# Side-chain swaps in a minibinder against a DUF4440 protein

A phenylalanine on one of the target's strands is the landmark of this site, with five residues of the starting binder gathered against it. Neighbouring strands and two proline-containing loops complete the surface. The target is a DUF4440 domain-containing protein from Sphingomonadales, and its partner is an 88-residue minibinder.

Target sequence: MRFALLLAGALALAACNRDKPAPQPTVEEPQVADIEAALTDSAAGWNEGDMTRFLDIYSGDPRTAFVGGEEVIHGRGEIETRYRDRYDWSGPDPSDRGVLSFFTEDFRPLGQNHALYVGQYVLEYPEGKPPATGWTSLVFERDEGGHWRIISDHSS

Starting binder: MEEYLEVVLRVRSRRRLERVLRRVVREYGDRARIKHARAKGKHFYPIHFNGRAVFFPQWKDGKLTVKAYVDEENREFFERLVEELRRE

This is the structural model for those sequences.
């Protein structure tokens, strides 16, 4: 019996399985709570009529994408133009914009600094109008400061 | 199929409102979630049930308006919620 060779062979077979790339360095895995906190802060901006605070969640990378309705646009500046043109930001009153909140449906880390988020947005109107809901699929990237930024937004 | 409804109730205490809402939501376990938002002194408690936000209690100054998208799947929850909110 070649116990030393079998042990070495077993270690080689286990080492082949264990010779997979080592786990990534000890960077914290993306946490859904951090993504949800970023969305909550952005929604607070929306709900207070602070468009700058609302949009701060979008990455400044010029390739940042927004897909909504029949359009695809790139860059935070073009995204800002869309929100400025579509909603009334003239005051803090959210009655016409709606009161924004999110429910998490799915969260999936895509590596150490990226995650997929799927959620339901909710817009509630203080007066008369029925609530509106829709789905959003967001790709998040952790920036150099450790803040989570949207790099792709597909909302329906 | 799905029907939009609004139910208006008198609920004098926001603390009681929150206690009832959270208790009823908790009875349905993982099937129900609730959030809270505030704007212009009005309190919003959107409720997600079976994968969709479908119930939207809004409260200000003792007046509760429950806006709801009710279907066969969620009707029991809706009726339970309204029943508990009406109780003294």
């Amino acid at each position: 019996m070649r116990f030393a060779l079998l042990l070495a062979g077993a270690l080689a077979l286990a080492a082949c399985n264990r010779d997979k790339p080592a786990p990534q360095p000890t960077v914290e895995e993306p946490q859904v709570a951090d993504i949800e906190a970023a969305l909550t802060d952005s929604a607070a901006g929306w709900n207070e009529g602070d468009m700058t605070r609302f949009l701060d969640i979008y990455s400044g990378d010029p390739r940042t994408a927004f897909v909504g309705g029949e359009e695809v646009i790139h860059g935070r500046g073009e995204i800002e133009t869309r929100y400025r043109d579509r909603y009334d930001w003239s005051g803090p009153d959210p009655s016409d914009r709606g009161v924004l909140s999110f429910f998490t449906e799915d969260f999936r880390p895509l590596g150490q600094n990226h995650a997929l988020y799927v959620g339901q947005y909710v817009l509630e109107y203080p007066e008369g109008k029925p609530p509106a809901t829709g789905w959003t699929s967001l790709v998040f990237e952790r920036d150099e400061g450790g803040h989570w930024r949207i790099i792709s937004d597909h909302s329906s | 199929m799905e029907e939009y409804l609004e139910v208006v109730l008198r609920v004098r205490s926001r603390r009681r409102l929150e206690r009832v809402l959270r208790r009823v939501v908790r009875e349905y376990g993982d099937r129900a979630r609730i959030k809270h938002a505030r704007a212009k002194g009005k309190h919003f408690y959107p409720i997600h049930f079976n994968g969709r936000a479908v119930f939207f209690p809004q409260w200000k100054d003792g007046k509760l308006t429950v806006k709801a998208y009710v279907d066969e799947e969620n009707r029991e929850f809706f009726e339970r919620l309204v029943e508990e909110l009406r109780r003294e």

All structures and rankings here are computed predictions of binding, not measurements.

The landmark is target Phe103, met by binder Arg33, Lys35, Pro46, His48 and Ala53. Binder Phe44 and Phe56 both lie against target Glu124, while binder Ala39 and Lys40 reach the loop bearing target Pro94. Each design makes one swap in the incumbent, the best binder so far, and is ranked against it.

## Lys40His

The swap Lys40His, in a binder loop, ranks better and gives a new incumbent. Lysine rests against target Asp93 and Pro94 and forms a salt bridge with the aspartate. Histidine keeps both neighbours without the bridge, and binder Ala39 gains a contact with target Val99. The charge pair seems dispensable, perhaps because holding a long, flexible lysine in place costs more than it returns.

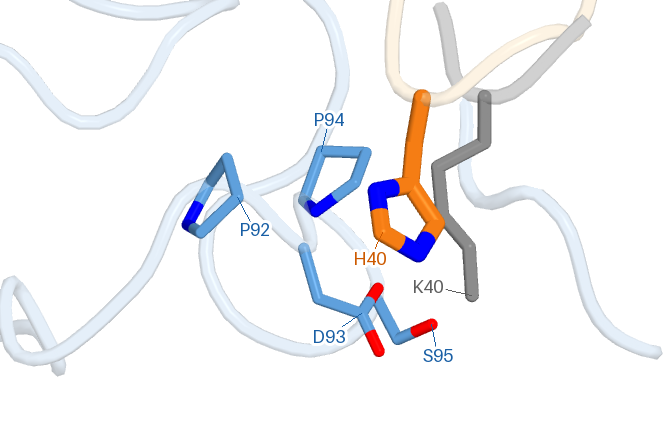
Lys40His beside target Asp93 and Pro94, with the old side chain in gray, the new one in orange and target residues in blue. In every panel, a dashed line is a polar contact in that particular model; the description keeps to bonds found in a majority of the models.

## Phe44Leu

With Phe44Leu, on binder strand 4, the design ranks far worse and is dropped. The phenylalanine spans target Val99, Glu124 and Pro126, whereas leucine reaches only the first two. Aromatic faces sit well against proline rings, so losing Pro126 is a plausible cause. A new salt bridge from binder Lys42 to target Glu127 does not compensate.

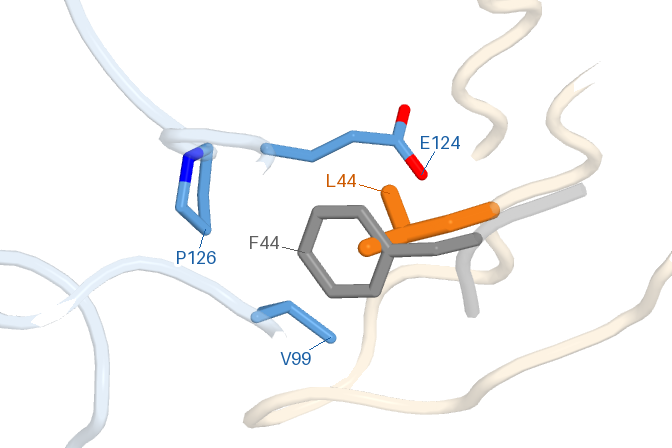
Phe44Leu with target Val99, Glu124 and Pro126.

## Tyr4Arg

Tyr4Arg, on binder strand 1, ranks worse, so tyrosine stays. Its ring lies against target Pro130 and Pro131, while arginine finds no lasting partner. Elsewhere, binder Lys42 stops packing against target Pro126, and binder Ala53 loses target Phe103 and Gln120, although binder His48 picks up Gln120. Two prolines probably offer a charged side chain little in exchange for the lost ring packing.

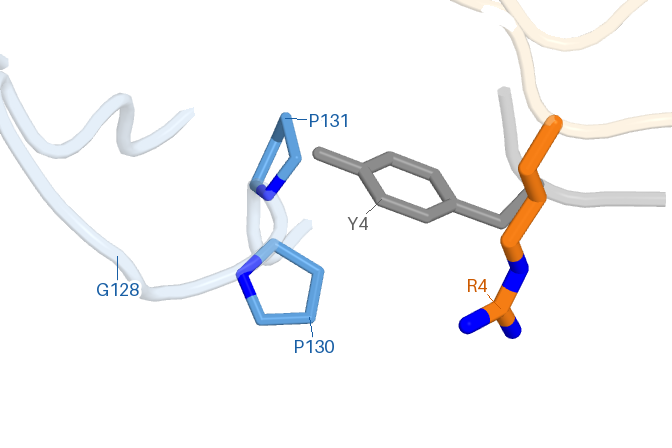
Tyr4Arg near target Gly128, Pro130 and Pro131.

## Phe56Tyr

Adding a hydroxyl through Phe56Tyr, on binder strand 6, makes the design rank worse, and the incumbent stands. Both rings touch target Val122, Glu124 and Pro131, so the contacts do not explain the result. One possibility is that the hydroxyl gives up water without finding a hydrogen-bond partner.

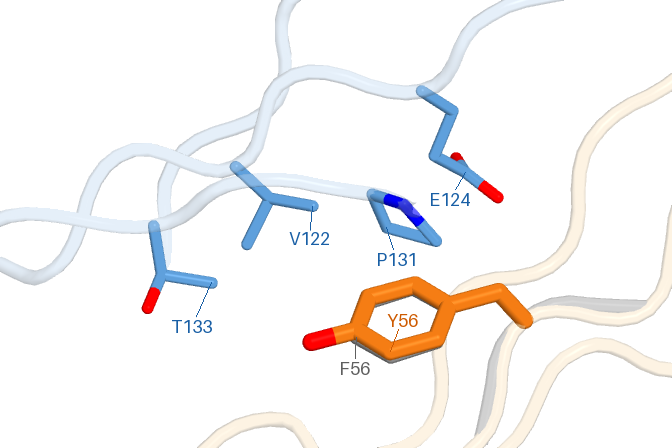
Phe56Tyr among target Val122, Glu124, Pro131 and Thr133.

## Pro57Ser

The design carrying Pro57Ser, also on binder strand 6, ranks worse and is set aside. Either residue only grazes target Glu124, leaving no explanation at the interface. Proline restricts the backbone, and here it may help shape the strand that presents binder Phe56.

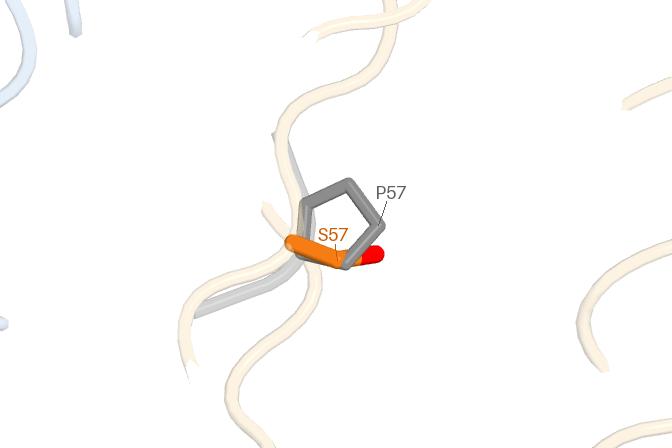
Pro57Ser in the binder, with no target residue near enough to be drawn.

## His48Gln

On binder strand 5, His48Gln ranks better and joins Lys40His in the incumbent. Glutamine preserves the histidine's contact with target Phe103 and adds a hydrogen bond to target Gln120, while binder Ala53 loses touch with Phe103. A flexible amide can both donate and accept hydrogen bonds, and it may fit this polar spot beside the phenylalanine more easily than a rigid imidazole does.

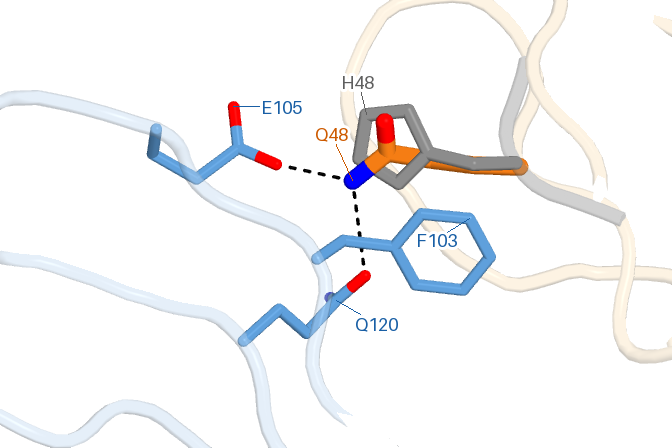
His48Gln with target Phe103, Glu105 and Gln120.

## Pro46Arg

Pro46Arg, in a binder loop, ranks far worse and is not kept. Proline nestles against target Phe103 and Glu124. Arginine retains Phe103, gives up Glu124, and makes a salt bridge to target Glu105 and a hydrogen bond to target Gln120.

The changes spread across the interface. Binder Lys63, Thr65 and Lys67 gain polar contacts around target Pro126 and Glu127, but binder Arg33, Ala39 and His40 lose their links to target Thr104, Pro94 and Asp93, respectively. This suggests that the long side chain shifts the binder on the target, and that new polar bonds cannot make up for the original fit.

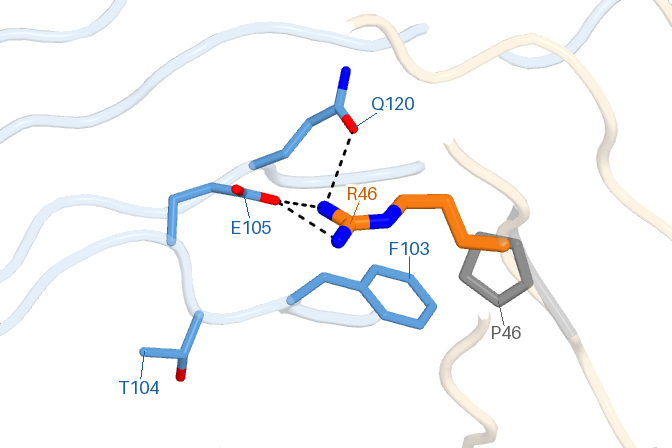
Pro46Arg near target Phe103, Thr104, Glu105 and Gln120, with the old binder superimposed on the new pose.

## Gln48Ser

Shortening the binder side chain with Gln48Ser leaves the ranking about level, and glutamine stays. Serine still touches target Phe103 but lacks the hydrogen bond to target Gln120. Instead, binder Gly51 makes a backbone hydrogen bond to Gln120, and binder Ala53 returns to Phe103. The glutamine's own bond thus seems replaceable, and part of its advantage may lie simply in removing the histidine ring.

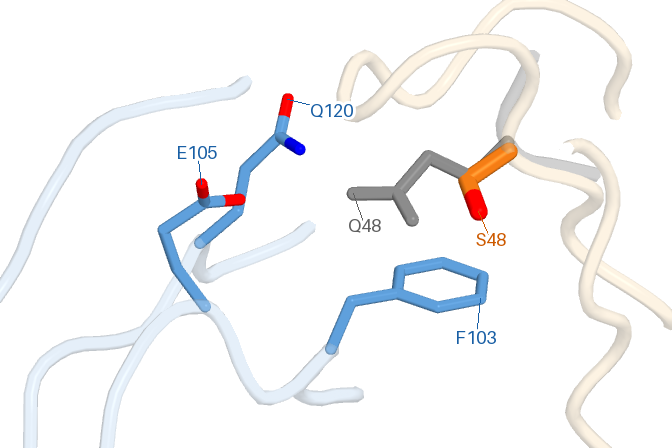
Gln48Ser beside target Phe103, Glu105 and Gln120.

## Phe56Ile

Phe56Ile, on binder strand 6, ranks far worse than the incumbent and is discarded. In this incumbent the ring covers target Val122, Glu124, Pro131 and Thr133, and isoleucine loses Val122 and Thr133. Binder Tyr4 also parts from target Pro131, and binder Lys42 trades target Pro126 for a salt bridge with Glu127. Binder Glu6 gains contacts with target Glu127 and Gly128.

Since tyrosine also ranks below phenylalanine, the patch appears to suit a broad, flat side chain with no polar tip. Being hydrophobic is evidently not enough.

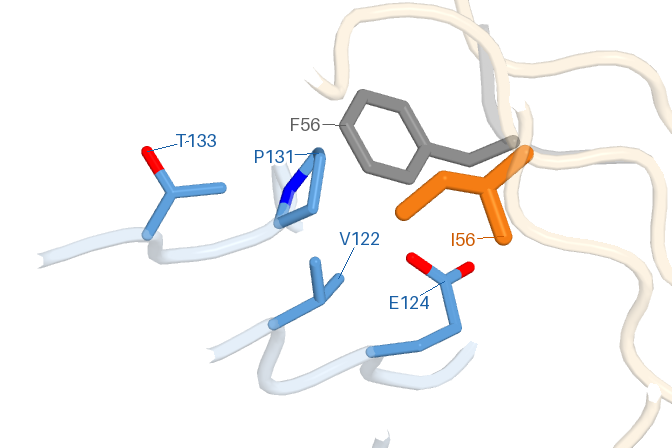
Phe56Ile with target Val122, Glu124, Pro131 and Thr133.

## His40Ala

Trimming the binder's loop residue with His40Ala gives about the same rank, so the incumbent is unchanged. Alanine keeps the contact with target Pro94 and loses the one with target Asp93. Neither the imidazole nor its contact with the aspartate seems to contribute much.

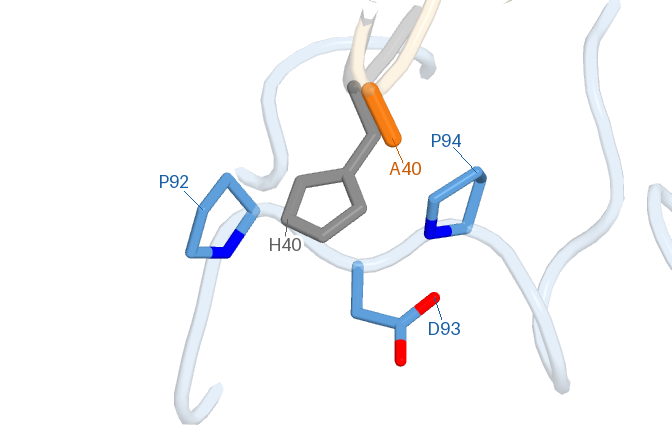
His40Ala next to target Pro92, Asp93 and Pro94.

## Lys35Ala

Lys35Ala, in a binder loop, ranks roughly even with the incumbent and is not carried forward. Both residues touch target Phe103. A methyl group is enough to keep that contact, which suggests that the lysine's length and charge add little.

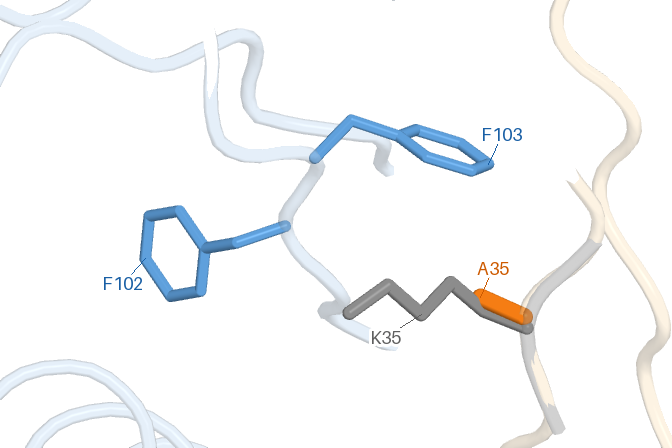
Lys35Ala with target Phe102 and Phe103.

## His40Asn

The ranking holds about steady with His40Asn, and histidine remains in the binder loop. Like alanine, asparagine meets target Pro94 but not Asp93. Three quite different residues now rank alike here, so the earlier gain probably comes from removing lysine more than from any special property of histidine.

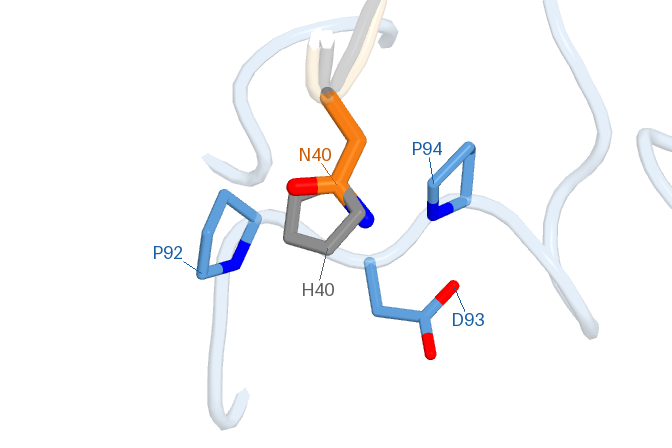
His40Asn beside target Pro92, Asp93 and Pro94.

## Ile34Leu

Ile34Leu, on binder strand 2, makes no appreciable difference to the rank, and isoleucine is retained. Each isomer merely brushes target Phe103. Moving the branch point preserves size and hydrophobicity at a position that has little to do with the target.

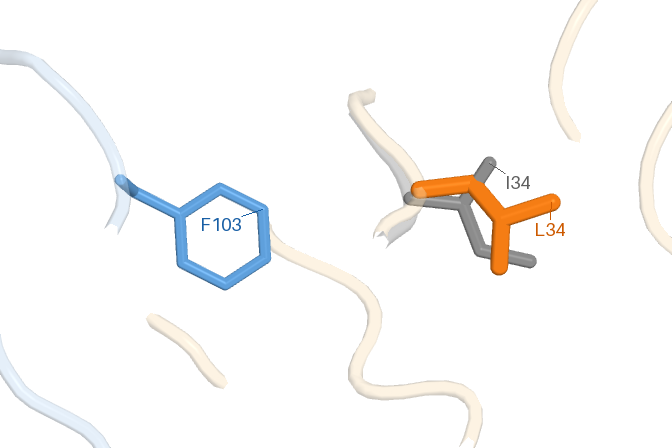
Ile34Leu near target Phe103.

## Phe44Leu with Gln48 present

Repeated in the incumbent that now carries Gln48, Phe44Leu ranks worse and is again dropped. Leucine once more holds target Val99 and Glu124 but misses Pro126. Binder Ala39 loses target Pro94, and binder Gln48 loses its bond to target Gln120, while binder Lys35, Gly51 and Ala53 gain contacts with target Phe102, Gln120 and Phe103, respectively. The penalty is milder this time, but the same lost proline contact in both backgrounds supports a role for the ring's reach.

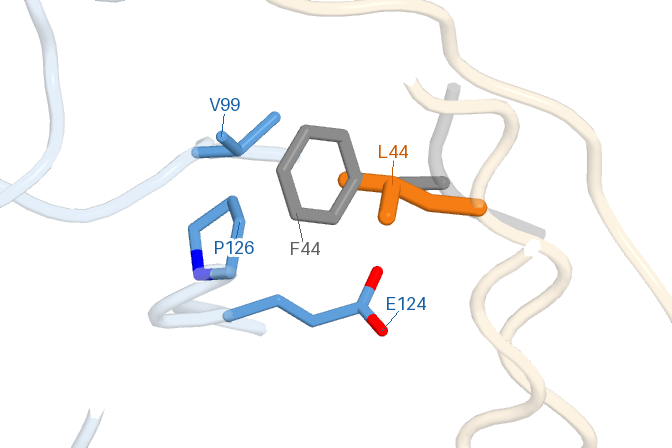
Phe44Leu in the Gln48 binder, with target Val99, Glu124 and Pro126.

## Arg33Ile

With Arg33Ile, on binder strand 2, the design ranks on a par with the incumbent, which keeps its arginine. Isoleucine maintains the packing against target Phe103 but cannot make the arginine's hydrogen bond to the backbone of target Thr104. Binder Ala53 regains Phe103. Either that bond is worth little or the added packing offsets its loss.

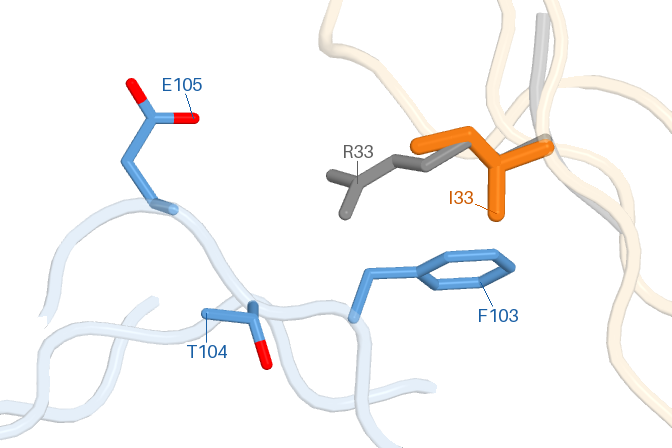
Arg33Ile with target Phe103, Thr104 and Glu105.

## Arg38Tyr

Arg38Tyr, on binder strand 3, ranks about the same and is not adopted. Both side chains make only glancing contact with target Asn47. Exchanging a positive charge for an aromatic ring probably matters little because the position lies at the fringe of the interface.

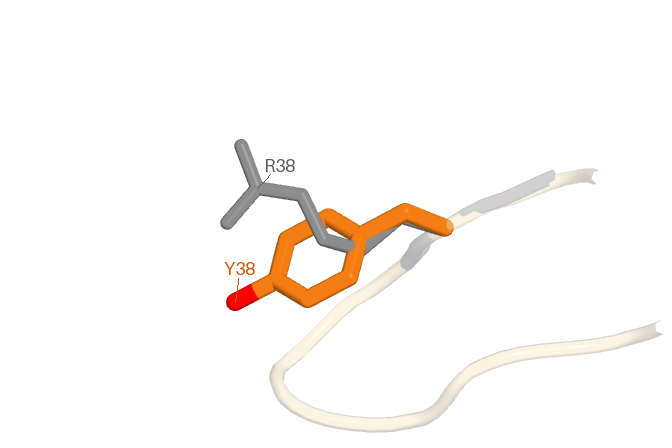
Arg38Tyr in the binder, with no target residue close enough to show.

## What this target wants from a binder

The best design carries Lys40His and His48Gln. It ranks far better than the starting binder, and its interface is predicted with confidence.

Final binder: MEEYLEVVLRVRSRRRLERVLRRVVREYGDRARIKHARAHGKHFYPIQFNGRAVFFPQWKDGKLTVKAYVDEENREFFERLVEELRRE

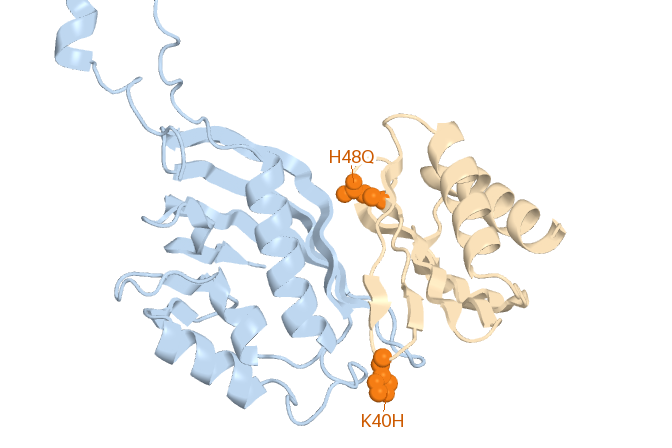
The whole final complex, with the target in pale blue, the binder in pale orange and the changed side chains, His40 and Gln48, as orange spheres.

The predictions favor aromatic rings against the target's proline-rich loop and the strands beside it. Binder Tyr4 covers target Pro130 and Pro131, binder Phe44 reaches from target Val99 to Pro126, and binder Phe56 spans target Val122, Glu124, Pro131 and Thr133. Binder Lys42, Gln58, Lys67 and Tyr69 add hydrogen bonds to that loop's backbone, though no swap tests their importance.

Around target Phe103, the predictions favor a compact proline at binder position 46 and a neutral polar residue, glutamine or serine, at 48. Beside target Pro94, they prefer histidine to lysine at binder position 40, with alanine and asparagine doing about as well as histidine. Binder positions 33, 34, 35 and 38 tolerate the swaps tried.

The changes to avoid in the binder, on these predictions, are aliphatic replacements for Phe44 or Phe56, a hydroxyl on Phe56, arginine at 4 or 46, and serine in place of Pro57. Several designs gain salt bridges and still rank far worse, so preserving the close fit of rings and prolines appears to matter more to predicted binding than adding charge pairs.